# Side-chain requirements at a strand-pairing site on a glyoxalase-family protein

A lone tyrosine sits in a loop beside the largely hydrophobic strands that form the binding site on this target, a glyoxalase/bleomycin resistance protein/dioxygenase from Leptospiraceae. A 77-residue minibinder was varied against this site, and each trial was compared with the running best. None of the binders was made or assayed, so all structures and effects on binding are predictions.

Target sequence: MVIIETLSHINIPAKNLQKAVEFYTQFLDFEVVEESANFAVVSFDNLQLRLDTTLEPYAKVPVLSFLLDVDDFTEALQEVEQNEVAIAKGPFEVEGGESVHVVDPNGNLVELYYRED

Starting binder: MIIAEREFKDFKAVLERKEETGEVYAHLDFPKLKVSLYIPEEQVEAVAKLLKSKSSSKKLTFTINAALGGFEVSANN

Backbone model:
Amino acid sequence: MVIIETLSHINIPAKNLQKAVEFYTQFLDFEVVEESANFAVVSFDNLQLRLDTTLEPYAKVPVLSFLLDVDDFTEALQEVEQNEVAIAKGPFEVEGGESVHVVDPNGNLVELYYRED
Amino acid sequence: MIIAEREFKDFKAVLERKEETGEVYAHLDFPKLKVSLYIPEEQVEAVAKLLKSKSSSKKLTFTINAALGGFEVSANN
């Protein structure tokens, strides 16, 4: 019997590595755990994102959707504005909450999602 | 529709097909973070297999890369 123990990481296209690190650490509260010339690893909880300069972004749908831990979705929208994060779509209602699709500095679509309890 | 699900040591994964769109997502549920990944149709079977697999000890890696058709999943040492 063999057990997959954990998720290693998610590889994210990041041709502009510096801007990607800023987005995930300053806007999304990840922490840098490794840096090199061609990639950086950022971490939040047990999730690691490997920001990789060699990959091509895919921007037709949100590649990642994060459930936000906020009391009010307006707080999330204020953070988007304060960090000058581009909005691709929304905000809009979804079942049980609200959603907005933002664009990271390298063209990856990222969904930020709020769900009322 | 839930296609597959599995609880790992430090997170839970649920592979779900949305009824309205037919799109498939891998929902990854960590203690302090919930994230969902879009899974292209050509990768759905591979992800489902990895979630159901009891083979060699592996770590899951998802890679977003448009040059590879959007997303790939692998299980590596």

In the starting model, binder residues 60–64 paired with target residues T6–N11, and binder residues 34–36 paired with target S65–L67. Binder Y38, A66 and F71 lay against the tyrosine, target Y58.

## The target loop around Y58

Trial 1, Y38F, left predicted affinity essentially unchanged. Like the tyrosine, the phenylalanine rested on target Y58 and V61, suggesting that the hydroxyl added little. Backbone hydrogen bonds appeared from this residue to target V63 and from binder K58 to target I3, without evident benefit, and the starting design was retained.

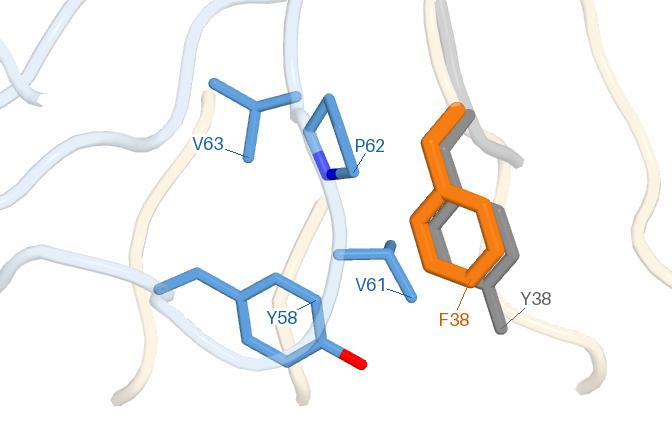
Y38F beside target Y58, V61, P62 and V63, with the old side chain in gray, the new one in orange and target residues in blue. Each close-up shows one of several predicted models, with close polar atoms joined by dashes; the description keeps to bonds found in a majority of the models.

In trial 2, Y38I+G70L+F71G was predicted to bind worse and gave no reliable pose. Binder Y38 had covered target Y58 and V61, F71 had covered Y58 and V63, and G70 had only grazed Y58. Removing both aromatic rings plausibly stripped this hydrophobic patch, although the three substitutions could not be separated.

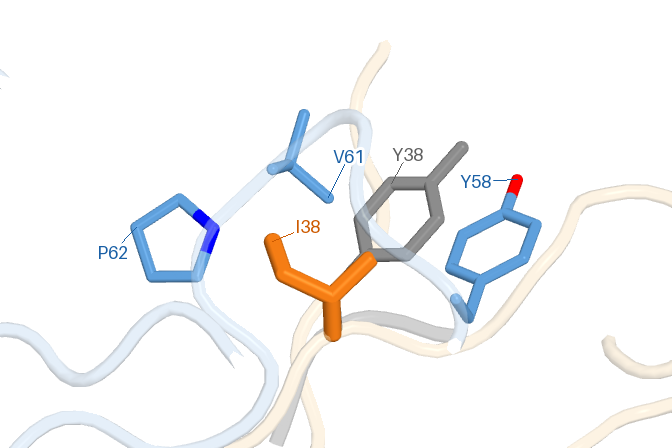
Y38I with target Y58, V61 and P62.

The calculation disfavored F8L+N65Q in trial 3, and the binder could not be placed with confidence. Binder F8 had lain on target I4, while N65 had touched target L55 and hydrogen-bonded to the backbone of E56. Either a smaller hydrophobic group at position 8 or a longer amide at position 65 might have spoiled the fit.

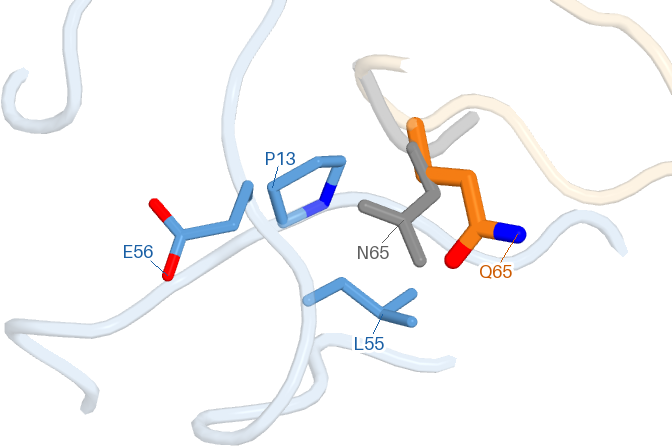
N65Q near target P13, L55 and E56.

## The target's N-terminus and the paired strands

Trial 4 introduced S55P+S56G+A66K, which was predicted to stabilize the complex greatly and became the running best. Both serines had merely brushed the target's N-terminus. P55 remained peripheral, but G56 formed a backbone hydrogen bond with target I4, and binder L50 now reached target V2. Binder F8 and F30 also gained contact with target T6 and D45, respectively.

At the other end of the site, binder K66 kept the alanine's contacts with target E56 but, like binder Y38, lost touch with Y58. Proline restricts a backbone and glycine permits unusual turns, so the pair may have reshaped the loop to suit the target's N-terminus. Lysine may also have suited the acidic E56, and no substitution could be credited alone.

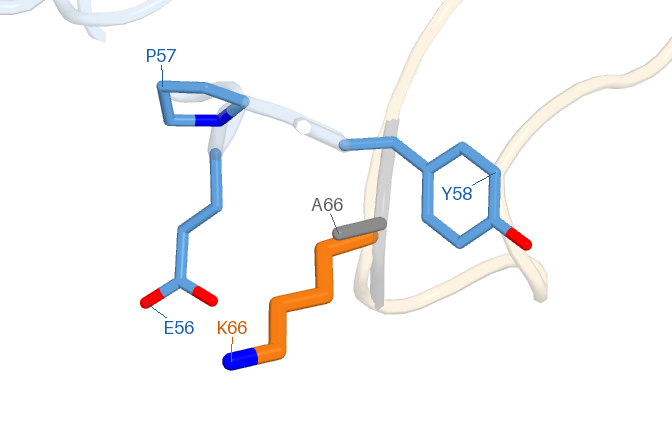
A66K beside target E56, P57 and Y58.

With F62S+I64F+G69W in trial 5, predicted affinity fell sharply. Binder F62 had packed against target L7 and I10, and I64 against P13 and V63, while both contributed to the backbone pairing. Neither replacement held a steady contact, and the pose shifted so that W69, replacing a glycine near target Y58, lay on target L7. Disruption of the hydrophobic face of this binder strand was a likely cause.

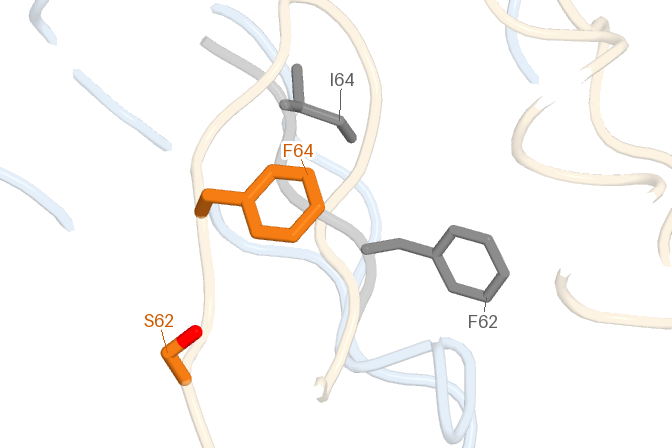
I64F and F62S, with the old binder laid onto the new pose and no target residue close enough to be drawn.

The calculation was indifferent to K54E in trial 6, and lysine was kept. The glutamate preserved the backbone hydrogen bond to target I4 and added contact with M1. Tolerance of a charge reversal suggested that this position acted mainly through its main chain.

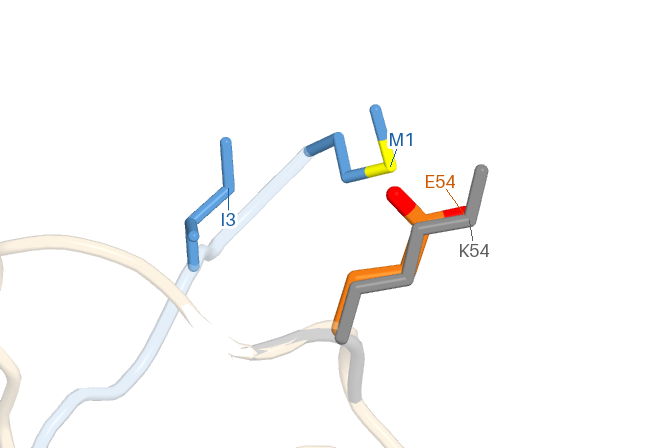
K54E next to target M1 and I3.

F30V+I64L, in trial 7, was predicted to bind about as well as the running best and was not adopted. Binder V30 kept target L47 but no longer reached D45 or N46. Binder L64 reproduced the isoleucine's backbone bond to target N11 and its packing on P13 and V63. Small gains and losses elsewhere, including new contact between binder L28 and target I10, may have balanced out.

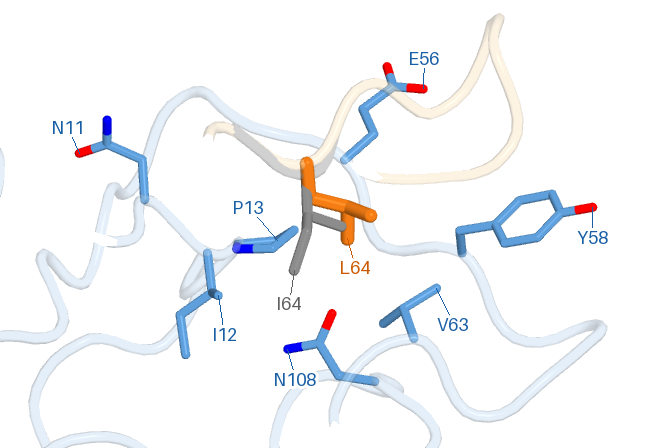
I64L among target N11, I12, P13, Y58 and V63.

In trial 8, R6W+F30I+S57V was predicted to destabilize the complex severely. Binder R6 had lain against target I4 and hydrogen-bonded to its backbone, whereas the tryptophan found no lasting contact. Binder I30 retained target N46 and L47 but lost D45, and V57 stayed marginal. Since valine had been tolerated at position 30, loss of the arginine was the more plausible cause, though it was not tested alone.

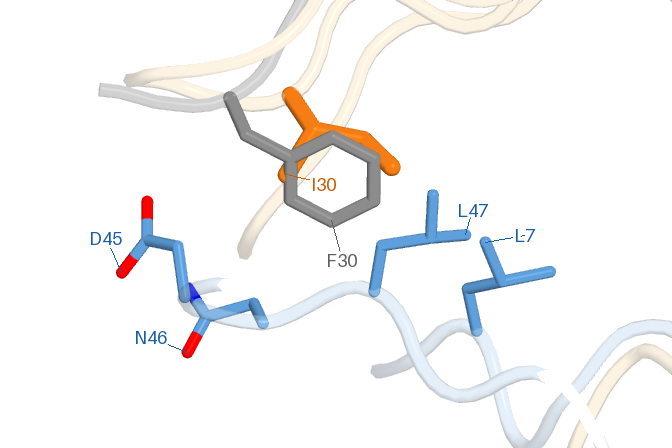
F30I with target L7, D45, N46 and L47.

Trial 9, S57K, made no appreciable difference to predicted binding and was set aside. Both serine and lysine only skimmed target I3 and E5, and the new positive charge formed no salt bridge with that glutamate.

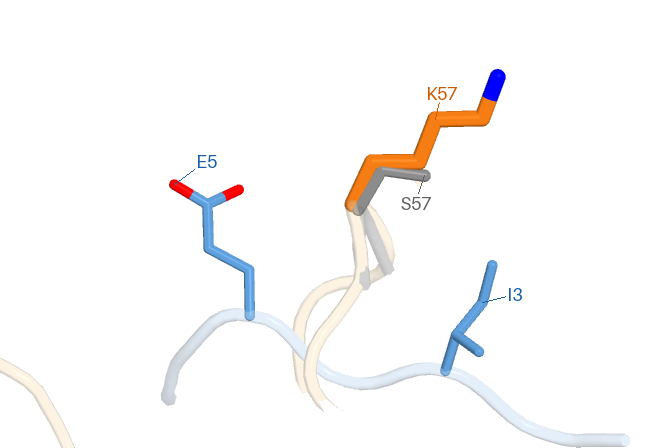
S57K near target I3 and E5.

## Side chains along the sheet

Predicted affinity fell in trial 10, with K34L+S53I+A75G. Binder L34 kept the lysine's backbone bond and packing with target L67, while I53 and G75 made only glancing contact with target I4. Nearby, binder L50 lost target V2 and K54 lost its bond to I4; farther away, N65 lost target L55. The branched isoleucine may have crowded the N-terminal segment, although glycine could also have loosened the binder's last strand.

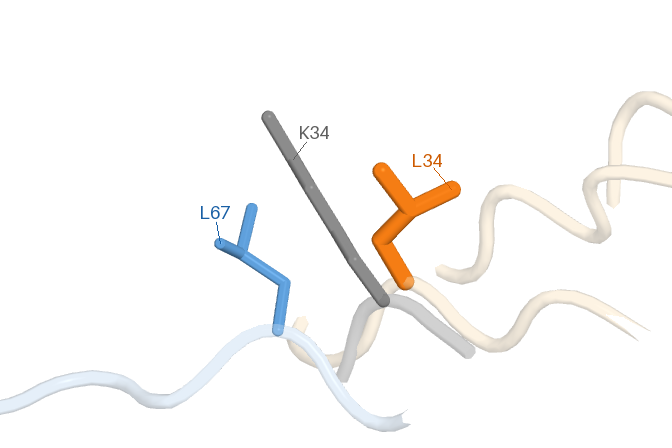
K34L against target L67.

F8A+L37F+L60F was strongly disfavored by the calculation in trial 11. Binder F8 had spanned target I4, E5 and T6, but alanine reached only E5. Binder F60 kept the backbone pairing yet lay on target E5 in place of L7, and F37 added target V63 to the existing contact with I10. Binder R6 exchanged its bond to the target I4 backbone for a salt bridge with E5. The added contacts apparently did not repay the hydrophobic packing lost at I4 and L7.

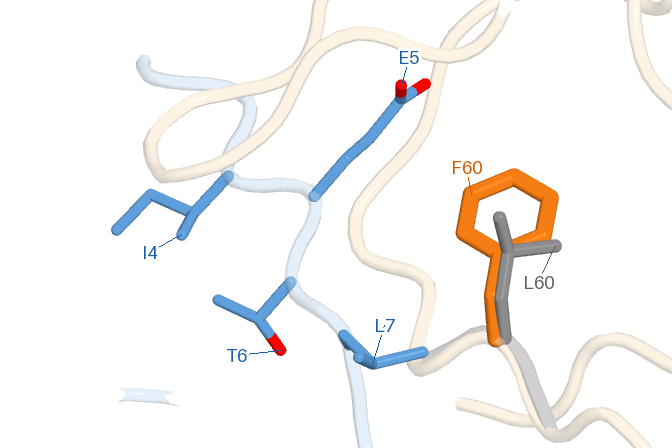
L60F alongside target I4, E5, T6 and L7.

Trial 12 combined L28V+L60D+G70Y and was predicted to bind far worse, with no dependable pose. Binder L28 and G70 had been at the fringe of the interface, whereas L60 had packed on target L7 within the paired strand. Burying a carboxylate against leucine is costly, which made L60D a reasonable suspect, although a tyrosine might also have lacked room at position 70.

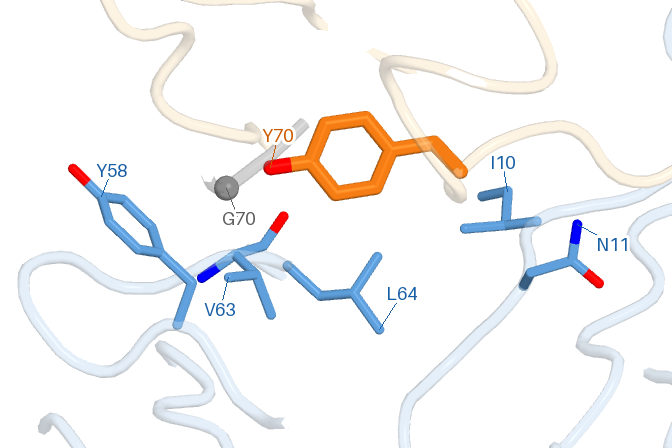
G70Y, with the variant laid onto the earlier design's pose, near target I10, N11, Y58, V63 and L64.

On its own, F8N was predicted to destabilize the complex in trial 13. The asparagine hydrogen-bonded to the backbone of target E5 but gave up the ring's packing across I4, E5 and T6. This isolated substitution indicated that broad nonpolar coverage was worth more here than a polar bond, in keeping with the outcomes of the variants containing F8L and F8A.

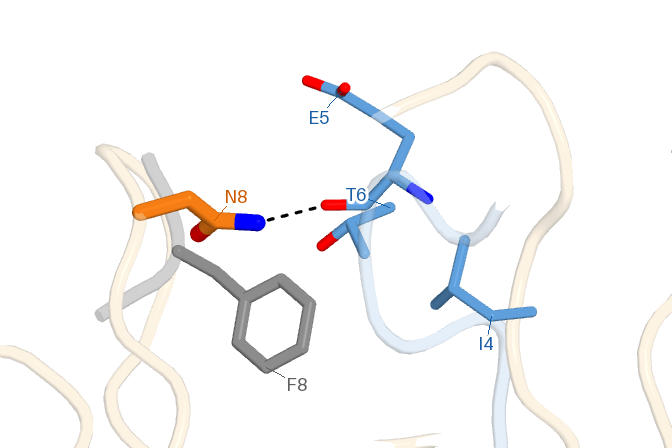
F8N beside target I4, E5 and T6.

For L33M+K66M+G69Y in trial 14, predicted affinity dropped steeply and no convincing pose emerged. Binder L33 had occupied a hydrophobic cluster of target F44, L47 and F66, and K66 had lain against target E56. Flexible methionine may have filled the cluster less well, or the lysine's charge may have been missed. As in trial 5, an aromatic residue had also replaced binder G69, so the cause remained uncertain.

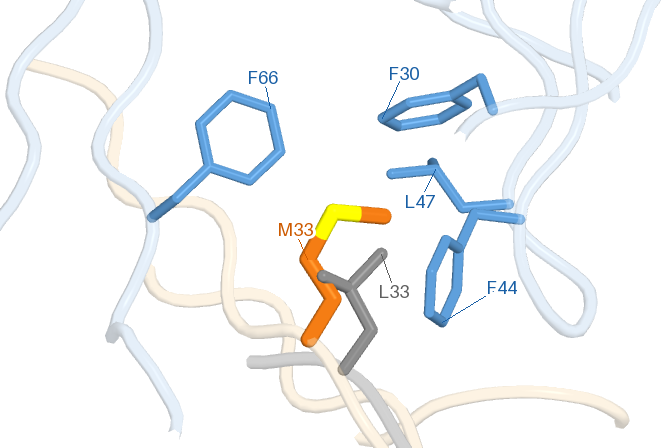
L33M, with the variant laid onto the earlier design's pose, among target F30, F44, L47 and F66.

## The margins of the interface

In trial 15, S53A was predicted to bind better and became the running best. The serine had only brushed target V2, I3 and I4, whereas alanine packed on I4, and binder K54 gained contact with target M1. Considered with the S53I variant, this suggested a preference for a side chain that was both nonpolar and small.

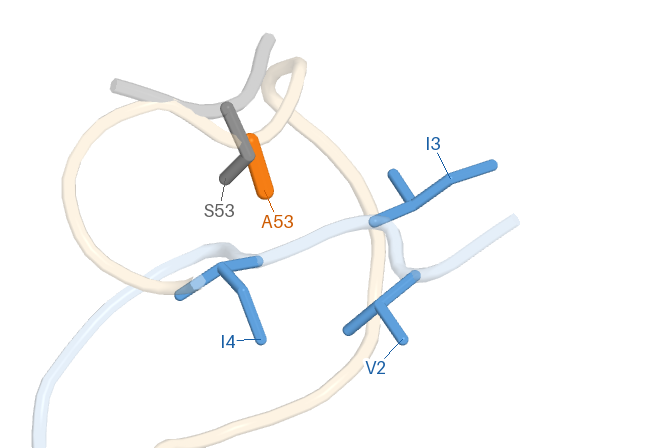
S53A with target V2, I3 and I4.

Predicted affinity rose with E20K+V35A+T61V in trial 16, and all three were carried forward. Binder E20 had been close to target E95, so lysine may have relieved charge repulsion despite making no steady contact. Binder A35 kept target F66 but lost L47, and V61 lay on target H9 as threonine had. Valine is the more hydrophobic of those two similarly shaped residues and suits a strand well, but the individual contributions were unresolved.

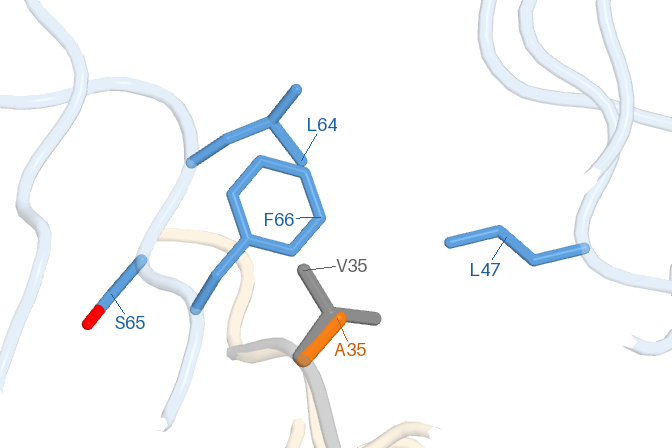
V35A near target L47, L64, S65 and F66.

Trial 17 applied Y38F to this newer background, with a neutral effect on predicted binding. Both rings lay on target V61, and both residues made a backbone bond with V63. The hydroxyl again appeared dispensable, and tyrosine was retained.

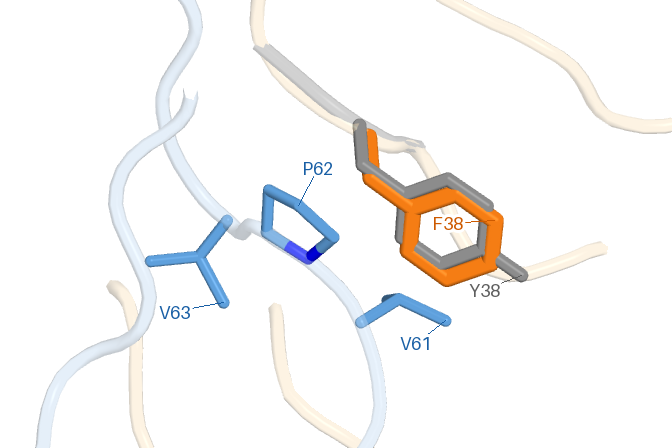
Y38F next to target V61, P62 and V63.

K59W, in trial 18, was predicted to bind far worse, and its placement on the target was uncertain. The lysine had lain across target T6 and S8, at the start of the paired strand. A rigid indole probably fitted these small polar residues less well than a slender, flexible chain, though the lost charge may also have mattered.

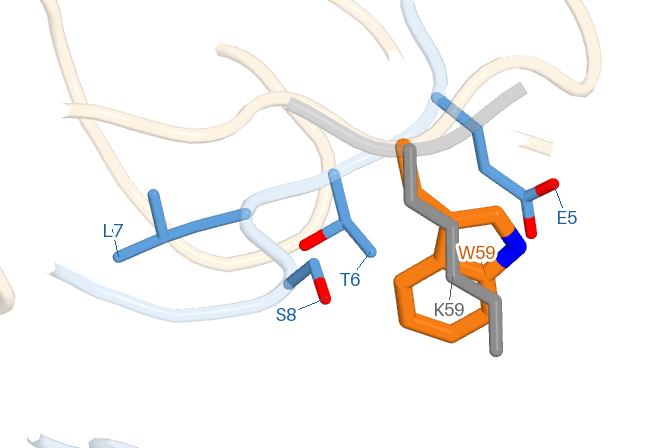
K59W with target E5, T6, L7 and S8.

The calculation favored Y25R+N65D in trial 19, and this variant became the running best. Binder Y25 had made no consistent contact, but arginine reached the backbone of target P62 and hydrogen-bonded to it. Binder D65 preserved the asparagine's packing on target L55 and its bond to the E56 backbone. The arginine offered the more visible explanation, although a contribution from the aspartate could not be excluded.

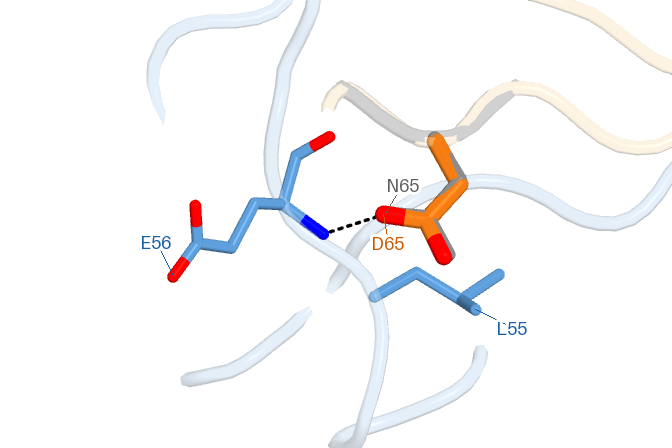
N65D beside target L55 and E56.

## The assembled complex

The best design overall came from trial 19 and carried E20K+Y25R+V35A+S53A+S55P+S56G+T61V+N65D+A66K. It was predicted to bind far better than the starting design, and its interface was modelled with confidence.

Final binder: MIIAEREFKDFKAVLERKEKTGEVRAHLDFPKLKASLYIPEEQVEAVAKLLKAKPGSKKLVFTIDKALGGFEVSANN

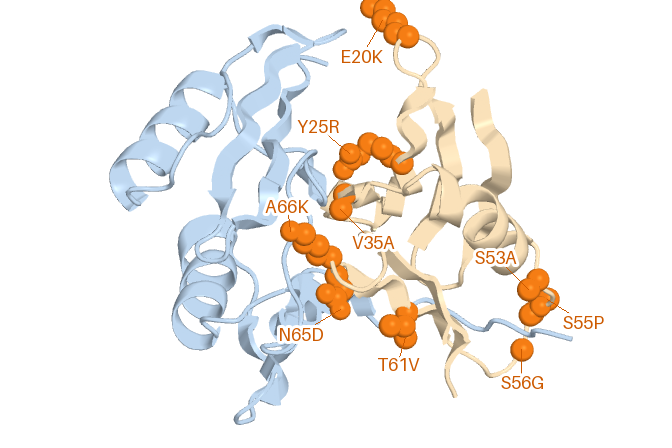
The whole final complex, with the target in pale blue, the binder in pale orange and side chains that differ from the start as orange spheres.

## What the target asks of a binder

The predictions favored backbone pairing along target T6–N11 and V63–L67, supported by hydrophobic side chains. In the binder, these were L60 and F62 against target L7, L37 and F62 against I10, isoleucine or leucine at position 64 against P13 and V63, and L33 against F44 and L47. Either tyrosine or phenylalanine served at binder position 38, over target V61.

At the target's N-terminus, the calculation favored phenylalanine at binder position 8, alanine at 53 and a slender lysine at 59. The best design also kept R6 and used a proline–glycine loop at 55–56, while binder positions 54 and 57 tolerated changes of charge. At the margins, the favored combinations placed arginine within reach of the target P62 backbone, set lysine beside target E56 and removed an acid near target E95.

The clearest substitutions to avoid, each disfavored on its own, were a small polar residue at binder position 8 and tryptophan at 59. Less directly, the predictions argued against polar or charged residues at binder positions 60 and 62, removal of the rings at 38 and 71 together, and bulky replacements for G69 and G70.